The target is the ethyl tert-butyl ether degradation protein EthD from Alphaproteobacteria.

Target sequence: MPMPRFKMLVFSEPFEGREEDFNTWYTGRHLDDICALPGFSGAQRFKLHSVSMGKTLNKYLAIYDLEHDDPDWVVENMFAHRDTAAMPIDPAFNLDATTVMVYEELTPPVTAKS

Starting antibody Fv, numbered sequentially along each chain: VH: QVQLQESGPGLVKPSETLSLTCTVSGGSVSGSDITWGWIRQPPGKGLEWIGSIQDEIVTHYNPSLKSRVTISVDTSKNQFSLKMNSMTAADTAVYYCARLDLELDRRIGQPRASDKEYWGQGTLVTVSS VL: QSALTQPPSVSGAPGQRVAISCTGSSAYINSVTDIHWYQQLPRTAPKLLIYGNNKRASGVPDRFSGSQSGTSASLVITGLQPEDEADYFCQSFRYVSRTAVFGTGTKVTVL

Predicted starting complex, target first:
């Protein structure tokens, strides 16, 4: 059986007026800094495009792929590295507006017929 | 000022379902960074974590009990509950409800354990024919 | 059974030092887990003594201390007092999933 797969979703936004610094840091190094840690196998960033139904949360989303027997440890270890030389955190990052969630895969990916 | 009180039957017959309720006063059952849990202790034995619920929907259960346990929140009554199916004599215990608060470590931006914990006084549940 | 093992009992005379070990696999005790310690007096709910491996809860005397190294944790009571006679439990807590495992428990007897 393949190792259980999880996604870590980070909803975030910059402090007002700091959006350029936030994106430069996040795209320029932060994804790579996290993916250098054990248990992360990939990452991608997204910007809120629209809200068709429901309540908006944050302007930005980062999705990280986790492949590990203990996803809690992976996330706990990531938090232990936050704002160290290996994973500096830019002052534009609004910590109080950040939400971190972990989802477990229920199905394999479904792809559209070509 | 937060207070927790367990309520429910003191006696349950084998194979029946236990339903316990924890009533929260001095605070809300709703909230982020708050964890609501159930713990039990058989007479003369140690503590056993049953499970916890966060944000009204995220549950985790002790693997040995997972098939028979459900924890839920009722925000309208400011309560959370434990349901445990298929009770046996081995399930005789004092049952505690608890609230566990996390505290944001602002230096690194992560939640960590705090000393803010609240326990009910416990309710004995006996499983007997 | 329990993934965290404690000695069933320890004893000491008033004023002496006792230590309670809590051992488990790296899945339960490691560099990122939080180890808590609880005191339980007869017919009462457990009371938090030590949280986050080594921090004393509010109102806990400084004769209680905790530590963690490798796959082992320890609660030390110095200057043992008669009121310290109780059951003591370690707990491994995972703050991301909000899950816990209790140790097997230790009865402390004051001679």
């Amino acid at each position: 059986m393949p190792m259980p797969r999880f996604k870590m979703l980070v909803f975030s936004e910059p402090f007002e007026g700091r959006e350029e610094d936030f994106n430069t840091w996040y795209t320029g190094r932060h994804l790579d800094d996290i993916c250098a840690l054990p248990g992360f196998s990939g990452a991608q960033r997204f910007k809120l495009h629209s809200v068709s139904m429901g309540k908006t949360l944050n302007k930005y989303l980062a999705i990280y792929d986790l492949e590990h027997d203990d996803p809690d440890w992976v996330v706990e270890n990531m938090f232990a590295h936050r704002d160290t030389a290996a994973m500096p955190i830019d002052p534009a990052f609004n910590l109080d507006a950040t939400t971190v969630m972990v989802y477990e895969e229920l199905t394999p990916p479904v792809t559209a017929k070509s | 000022q937060v207070q927790l009180q367990e309520s429910g039957p003191g006696l349950v017959k084998p194979s029946e379902t236990l339903s316990l309720t924890c009533t929260v006063s001095g605070g809300s059952v709703s909230g982020s960074d708050i964890t609501w849990g159930w713990i039990r202790q058989p007479p003369g034995k140690g503590l056993e974590w049953i499970g916890s619920i966060q944000d009204e929907i995220v549950t985790h259960y002790n693997p040995s009990l997972k098939s028979r346990v459900t924890i839920s929140v009722d925000t309208s009554k400011n309560q959370f509950s434990l349901k445990m199916n298929s009770m046996t004599a081995a399930d005789t215990a004092v049952y505690y409800c608890a609230r566990l608060d996390l505290e944001l470590d602002r230096r690194i931006g992560q939640p960590r354990a705090s000393d803010k914990e609240y326990w009910g006084q416990g309710t004995l549940v006996t499983v007997s024919s | 059974q329990s993934a965290l093992t404690q000695p069933p009992s320890v004893s000491g005379a008033p004023g002496q030092r006792v230590a309670i070990s809590c051992t488990g696999s790296s899945a339960y005790i490691n560099s990122v887990t939080d180890i808590h310690w609880y005191q339980q007096l007869p017919r009462t709910a457990p009371k938090l003594l030590i949280y986050g491996n080594n921090k004393r809860a509010s109102g806990v005397p400084d004769r209680f201390s905790g530590s963690q190294s490798g796959t082992s944790a320890s609660l030390v009571i110095t200057g043992l007092q008669p009121e310290d006679e109780a059951d003591y439990f370690c707990q491994s807590f995972r703050y991301v999933s909000r899950t816990a495992v209790f140790g097997t428990g230790t009865k402390v007897t004051v001679l």

All structures and outcomes described here are predictions, and none rests on a measurement.

## Trial 1: light-chain R94Q

The light-chain replacement R94Q gives a poorer predicted binder than the starting design. Arg94, in CDR-L3, forms salt bridges with the target's Asp70 and Glu76, and with glutamine in its place the antibody cannot be positioned reliably. A neutral amide is probably an inadequate partner for these two carboxylates.

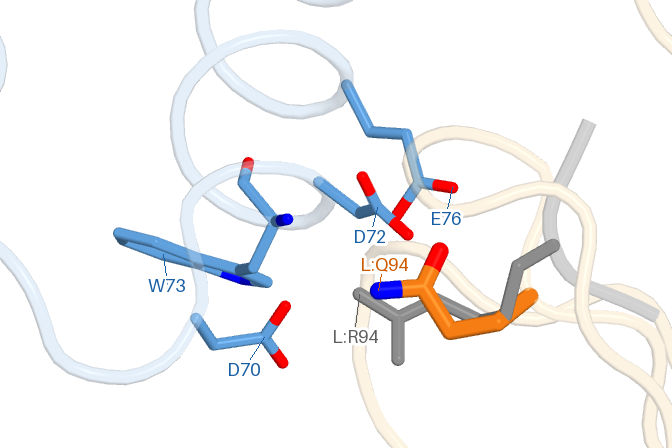
Light-chain R94Q overlaid on the earlier pose, with the old side chain in gray, the new one in orange, and target Asp70, Asp72, Trp73 and Glu76 in blue. These views use one predicted model apiece and draw its polar contacts as dashes; only those that persist from model to model count as bonds in the text.

## Trial 2: heavy-chain L102F

Heavy-chain L102F is predicted to be neutral and is not kept. Neither leucine nor phenylalanine makes a lasting contact with the target from this CDR-H3 position. Heavy-chain Arg106 gains some packing against target Asp96, to no evident benefit.

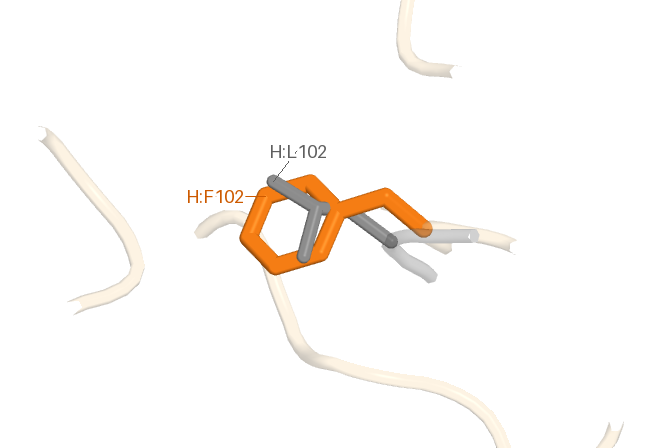
Heavy-chain L102F, with no target residue near enough to be drawn.

## Trial 3: light-chain N30R

With light-chain N30R, predicted affinity increases, and the variant becomes the running best. Asn30 of CDR-L1 only grazes target Trp73, whereas arginine lies against that ring and forms a salt bridge with target Asp70. A long, positively charged side chain appears well suited to a site where an aromatic ring adjoins an acid.

Other light-chain contacts adjust as well. Val32 meets target Asn77, Tyr95 gains a backbone hydrogen bond to target Glu76, and Val96 leaves target Phe79. Arg94 now rests against target Asp72 but gives up its salt bridge with Glu76.

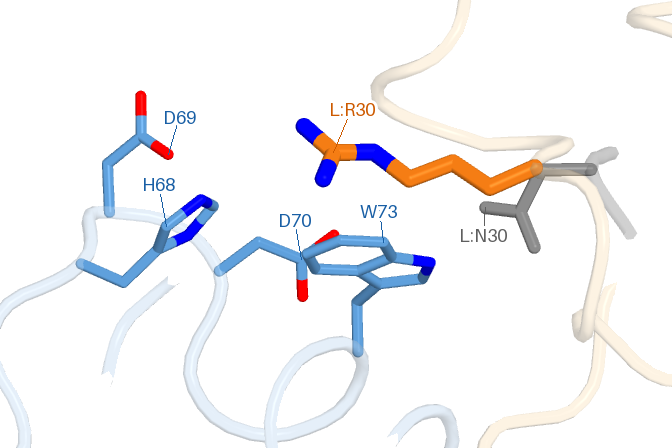
Light-chain N30R beside target His68, Asp69, Asp70 and Trp73.

## Trial 4: heavy-chain I108E

Heavy-chain I108E underperforms the running best in silico by a wide margin. Ile108 of CDR-H3 only brushes target Arg82, and glutamate finds no steady partner, so the direct contacts explain little. Several light-chain adjustments from trial 3 are reversed, including the hydrogen bond from Tyr95 to target Glu76. One possibility is that the loop needs hydrophobic bulk here to hold its shape.

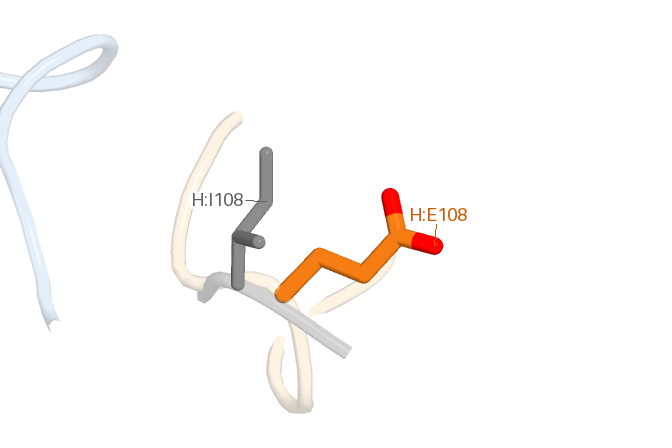
Heavy-chain I108E, with no target residue within drawing distance.

## Trial 5: light-chain R94L

Light-chain R94L is predicted to be strongly deleterious. In the running best, Arg94 pairs with target Asp70 and lies against Asp72, while the leucine variant has no dependable binding orientation. Leucine offers bulk without charge, which suggests that nonpolar packing cannot replace the ion pair on this acidic surface.

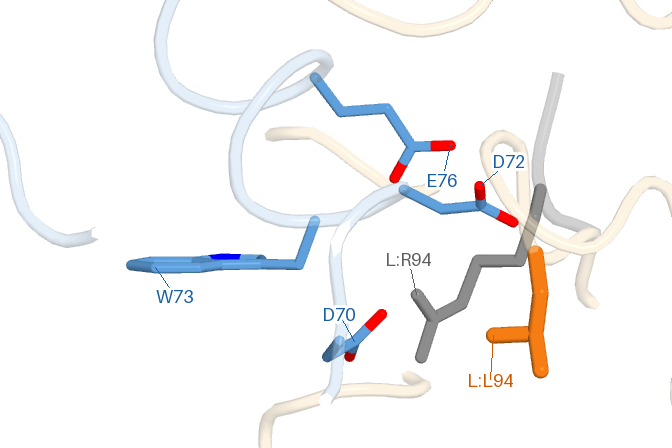
Light-chain R94L overlaid on the earlier pose, near target Asp70, Asp72, Trp73 and Glu76.

## Trial 6: light-chain Y95K

Predicted affinity decreases with light-chain Y95K. Lysine preserves the backbone hydrogen bond from this CDR-L3 position to target Glu76, but loses the tyrosine's packing against Glu76 and Phe79. Light-chain Val32 and Arg94 also lose some packing. Even beside an acidic residue, a broad aromatic ring seems more useful here than another positive charge.

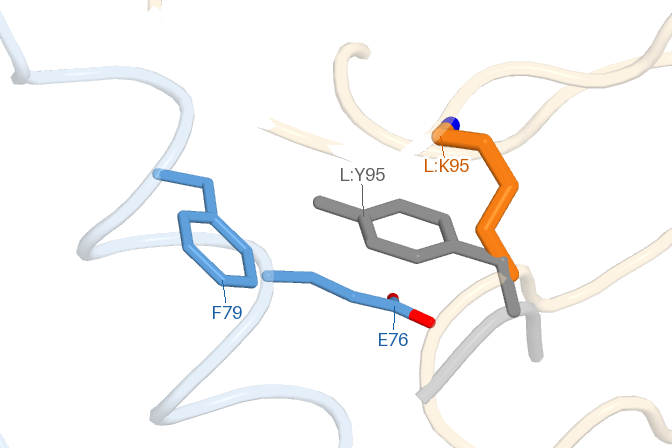
Light-chain Y95K with target Glu76 and Phe79.

## Trial 7: heavy-chain G109D

The heavy-chain G109D variant is a much poorer predicted binder. Gly109 of CDR-H3 makes a backbone hydrogen bond to target Arg82, and with aspartate the arrangement of the complex becomes uncertain. Although aspartate could in principle pair with that arginine, the loop may depend on the close approach or backbone angles that glycine allows.

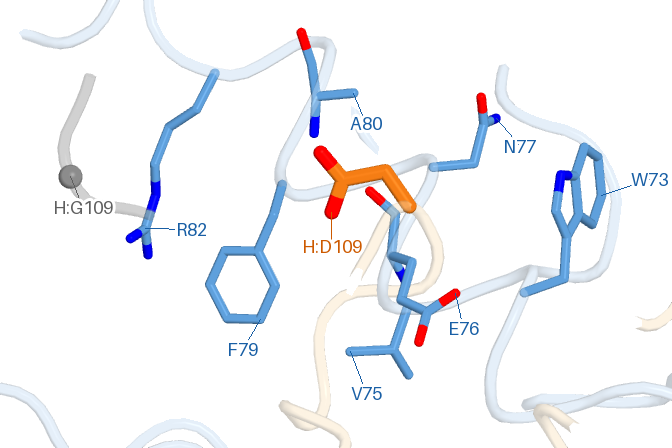
Heavy-chain G109D overlaid on the earlier pose, with target residues including Glu76, Phe79, Ala80 and Arg82.

## Trial 8: heavy-chain R106I

Heavy-chain R106I underperforms in silico. The salt bridge from this CDR-H3 position to target Asp96 disappears, isoleucine settles against target Phe79, and the antibody shifts. Heavy-chain Arg107 takes over the pairing with Asp96 and contacts target Leu95. However, heavy-chain Gly109 loses its hydrogen bond to target Arg82, and heavy-chain Gln110 and Pro111 leave Phe79. The substitute ion pair apparently does not make up for these losses.

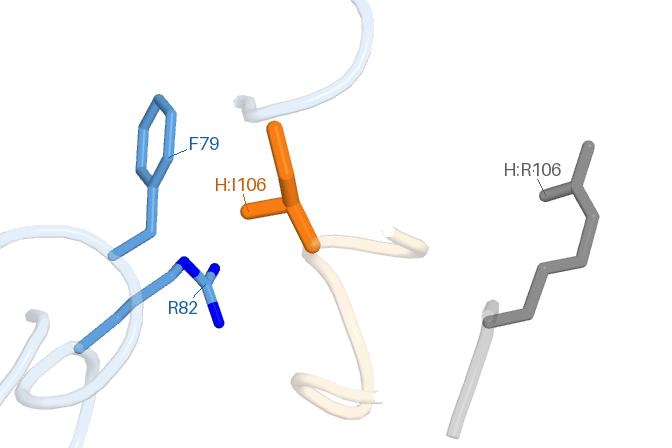
Heavy-chain R106I, with the old binder overlaid on the new pose, near target Phe79 and Arg82.

## Trial 9: heavy-chain R106Y

With heavy-chain R106Y, predicted affinity decreases sharply. Tyrosine cannot reproduce the salt bridge to target Asp96, and no well-defined complex emerges. Together with the isoleucine result, this points to a need for positive charge at position 106, which neither aliphatic nor aromatic bulk meets.

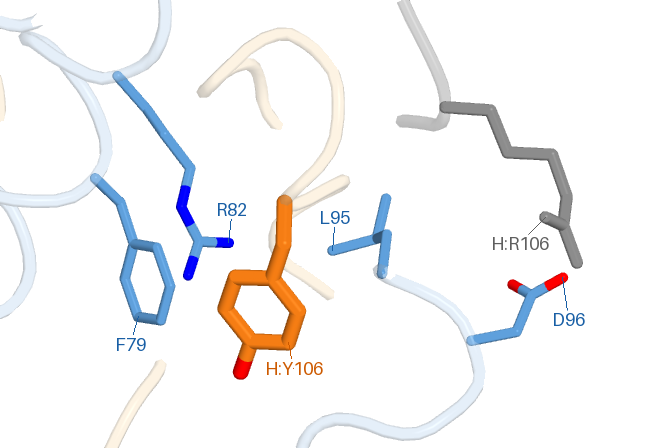
Heavy-chain R106Y overlaid on the earlier pose, with target Phe79, Arg82, Leu95 and Asp96.

## Trial 10: heavy-chain Q110Y

Heavy-chain Q110Y leaves predicted affinity essentially unchanged, and the running best stands. Tyrosine lies against target Phe79 from this CDR-H3 position, as glutamine does. Light-chain Arg94 recovers its salt bridge with target Glu76, while packing is lost at heavy-chain Pro111 and light-chain Val32 and Arg94. These changes may roughly cancel.

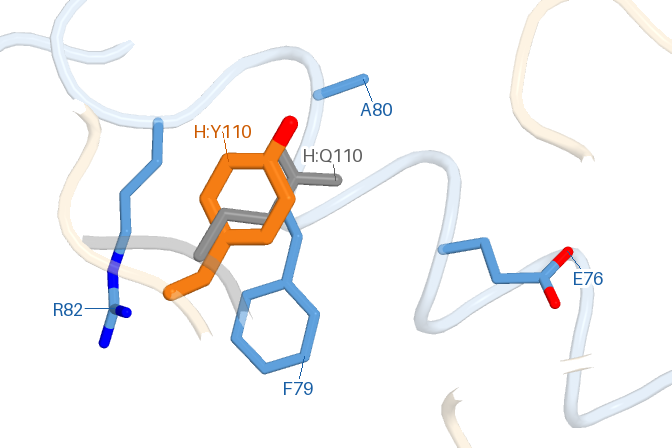
Heavy-chain Q110Y beside target Glu76, Phe79, Ala80 and Arg82.

## Trial 11: light-chain R94G

Light-chain R94G yields a far poorer predicted binder. Glycine removes the side chain that engages target Asp70 and Asp72, and the antibody's placement is again unreliable. Polar, hydrophobic and minimal residues have now all fared worse here, and the lost positive charge is the simplest shared explanation.

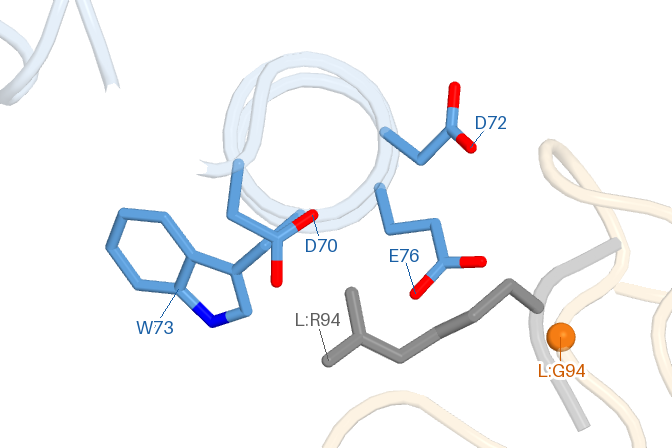
Light-chain R94G with target Asp70, Asp72, Trp73 and Glu76.

## Trial 12: heavy-chain P111L

Heavy-chain P111L is predicted to be beneficial and joins light-chain N30R in the running best. Pro111 contacts target Phe79, whereas leucine has no persistent contact, so the gain is probably indirect. Removing proline's backbone constraint may let CDR-H3 settle differently: heavy-chain Ile108 now lies against Phe79, and the backbone hydrogen bond to target Arg82 passes from heavy-chain Gly109 to Arg106.

Light-chain Arg94 also regains its salt bridge with target Glu76. In exchange, light-chain Tyr95 loses its hydrogen bond to that residue, and light-chain Val32 leaves target Asn77.

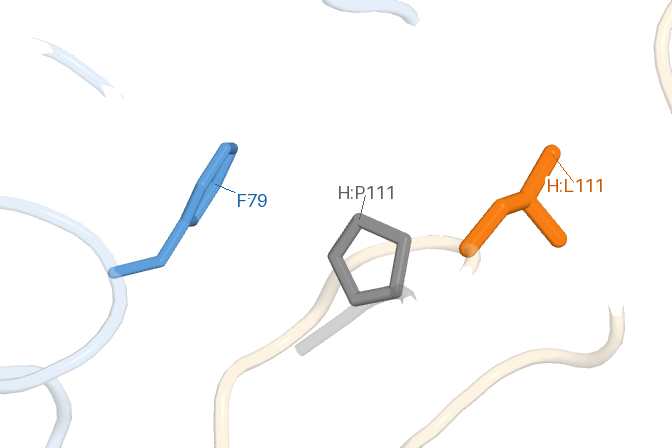
Heavy-chain P111L near target Phe79.

## Trial 13: heavy-chain L104Y

The heavy-chain replacement L104Y is predicted to be deleterious. Leu104 of CDR-H3 makes a nonpolar contact with target Leu95, while tyrosine instead forms hydrogen bonds to the Leu95 backbone and to target Asp96. The backbone bond to target Arg82 moves from heavy-chain Arg106 to Ile108, and light-chain Ser97 loses a backbone bond to target Asp72. The new polar contacts, which must compete with water, may be worth less than the packing they replace.

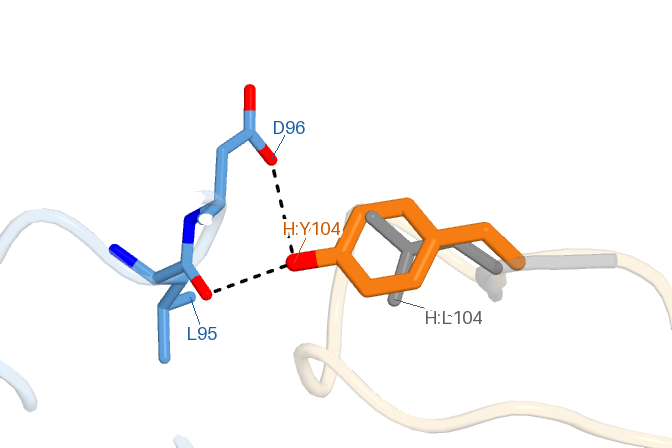
Heavy-chain L104Y with target Leu95 and Asp96.

## Trial 14: heavy-chain I108G

Predicted affinity decreases greatly with heavy-chain I108G. Isoleucine rests against target Phe79 in the running best, but glycine only skims Phe79 and Arg82. Heavy-chain Leu104 loses target Leu95, and the backbone bond to Arg82 returns from heavy-chain Arg106 to Gly109. As with glutamate, the result suggests that a bulky hydrophobic residue here supports the wider loop.

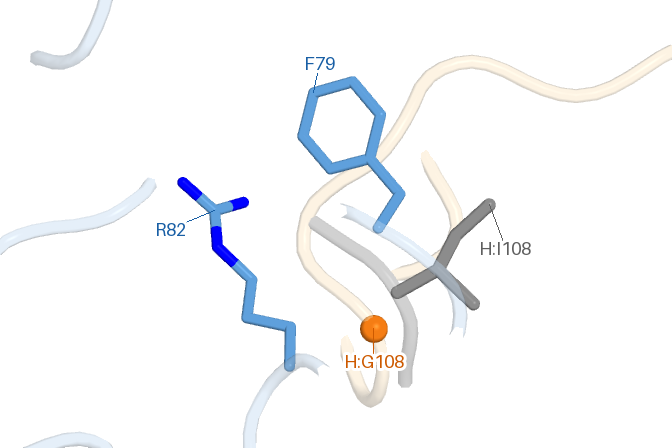
Heavy-chain I108G beside target Phe79 and Arg82.

## Trial 15: heavy-chain Q110A

Heavy-chain Q110A outperforms the running best in silico and is kept. Alanine maintains the contact with target Phe79, while light-chain Tyr95 gains packing against that ring and recovers its backbone hydrogen bond to target Glu76. Glutamine, tyrosine and alanine all reach Phe79, so the advantage may lie in the room that a small side chain leaves for CDR-L3.

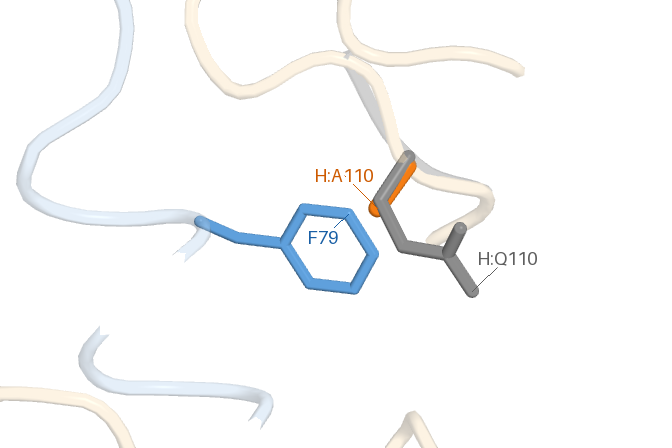
Heavy-chain Q110A with target Phe79.

## The resulting design

The overall best design carries light-chain N30R with heavy-chain P111L and Q110A, and it is a far better predicted binder than the starting antibody.

Its sequence is: VH: QVQLQESGPGLVKPSETLSLTCTVSGGSVSGSDITWGWIRQPPGKGLEWIGSIQDEIVTHYNPSLKSRVTISVDTSKNQFSLKMNSMTAADTAVYYCARLDLELDRRIGALRASDKEYWGQGTLVTVSS VL: QSALTQPPSVSGAPGQRVAISCTGSSAYIRSVTDIHWYQQLPRTAPKLLIYGNNKRASGVPDRFSGSQSGTSASLVITGLQPEDEADYFCQSFRYVSRTAVFGTGTKVTVL

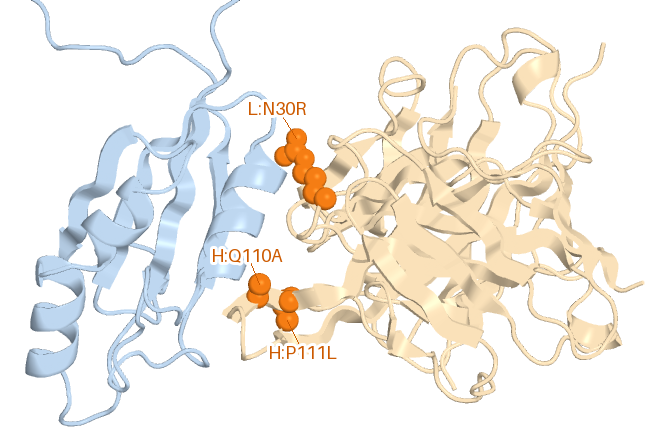
The whole final complex, with the target in pale blue, the binder in pale orange and the side chains that differ from the start as orange spheres.

The predictions favor arginines that can reach the target's acidic residues: light-chain Arg30 at Asp70 and Trp73, light-chain Arg94 at Asp70 and Glu76, and heavy-chain Arg106 at Asp96. Around target Phe79 they favor nonpolar packing, supplied by aromatic light-chain Tyr95, bulky heavy-chain Ile108 and small heavy-chain Ala110. Leucine is preferred to tyrosine at heavy-chain 104, opposite target Leu95, and to proline at heavy-chain 111, probably through loop shape. Light-chain Val32, Val96 and Ser97 complete the interface along the target's helical surface from Asp72 to Phe79, although no alternatives to them are tested.

The same predictions argue against neutralizing light-chain Arg94 or heavy-chain Arg106, placing an acid at heavy-chain 108 or 109, or stripping the side chain from heavy-chain 108. They also disfavor trading the packing of light-chain Tyr95 or heavy-chain Leu104 for extra charge or hydrogen bonds.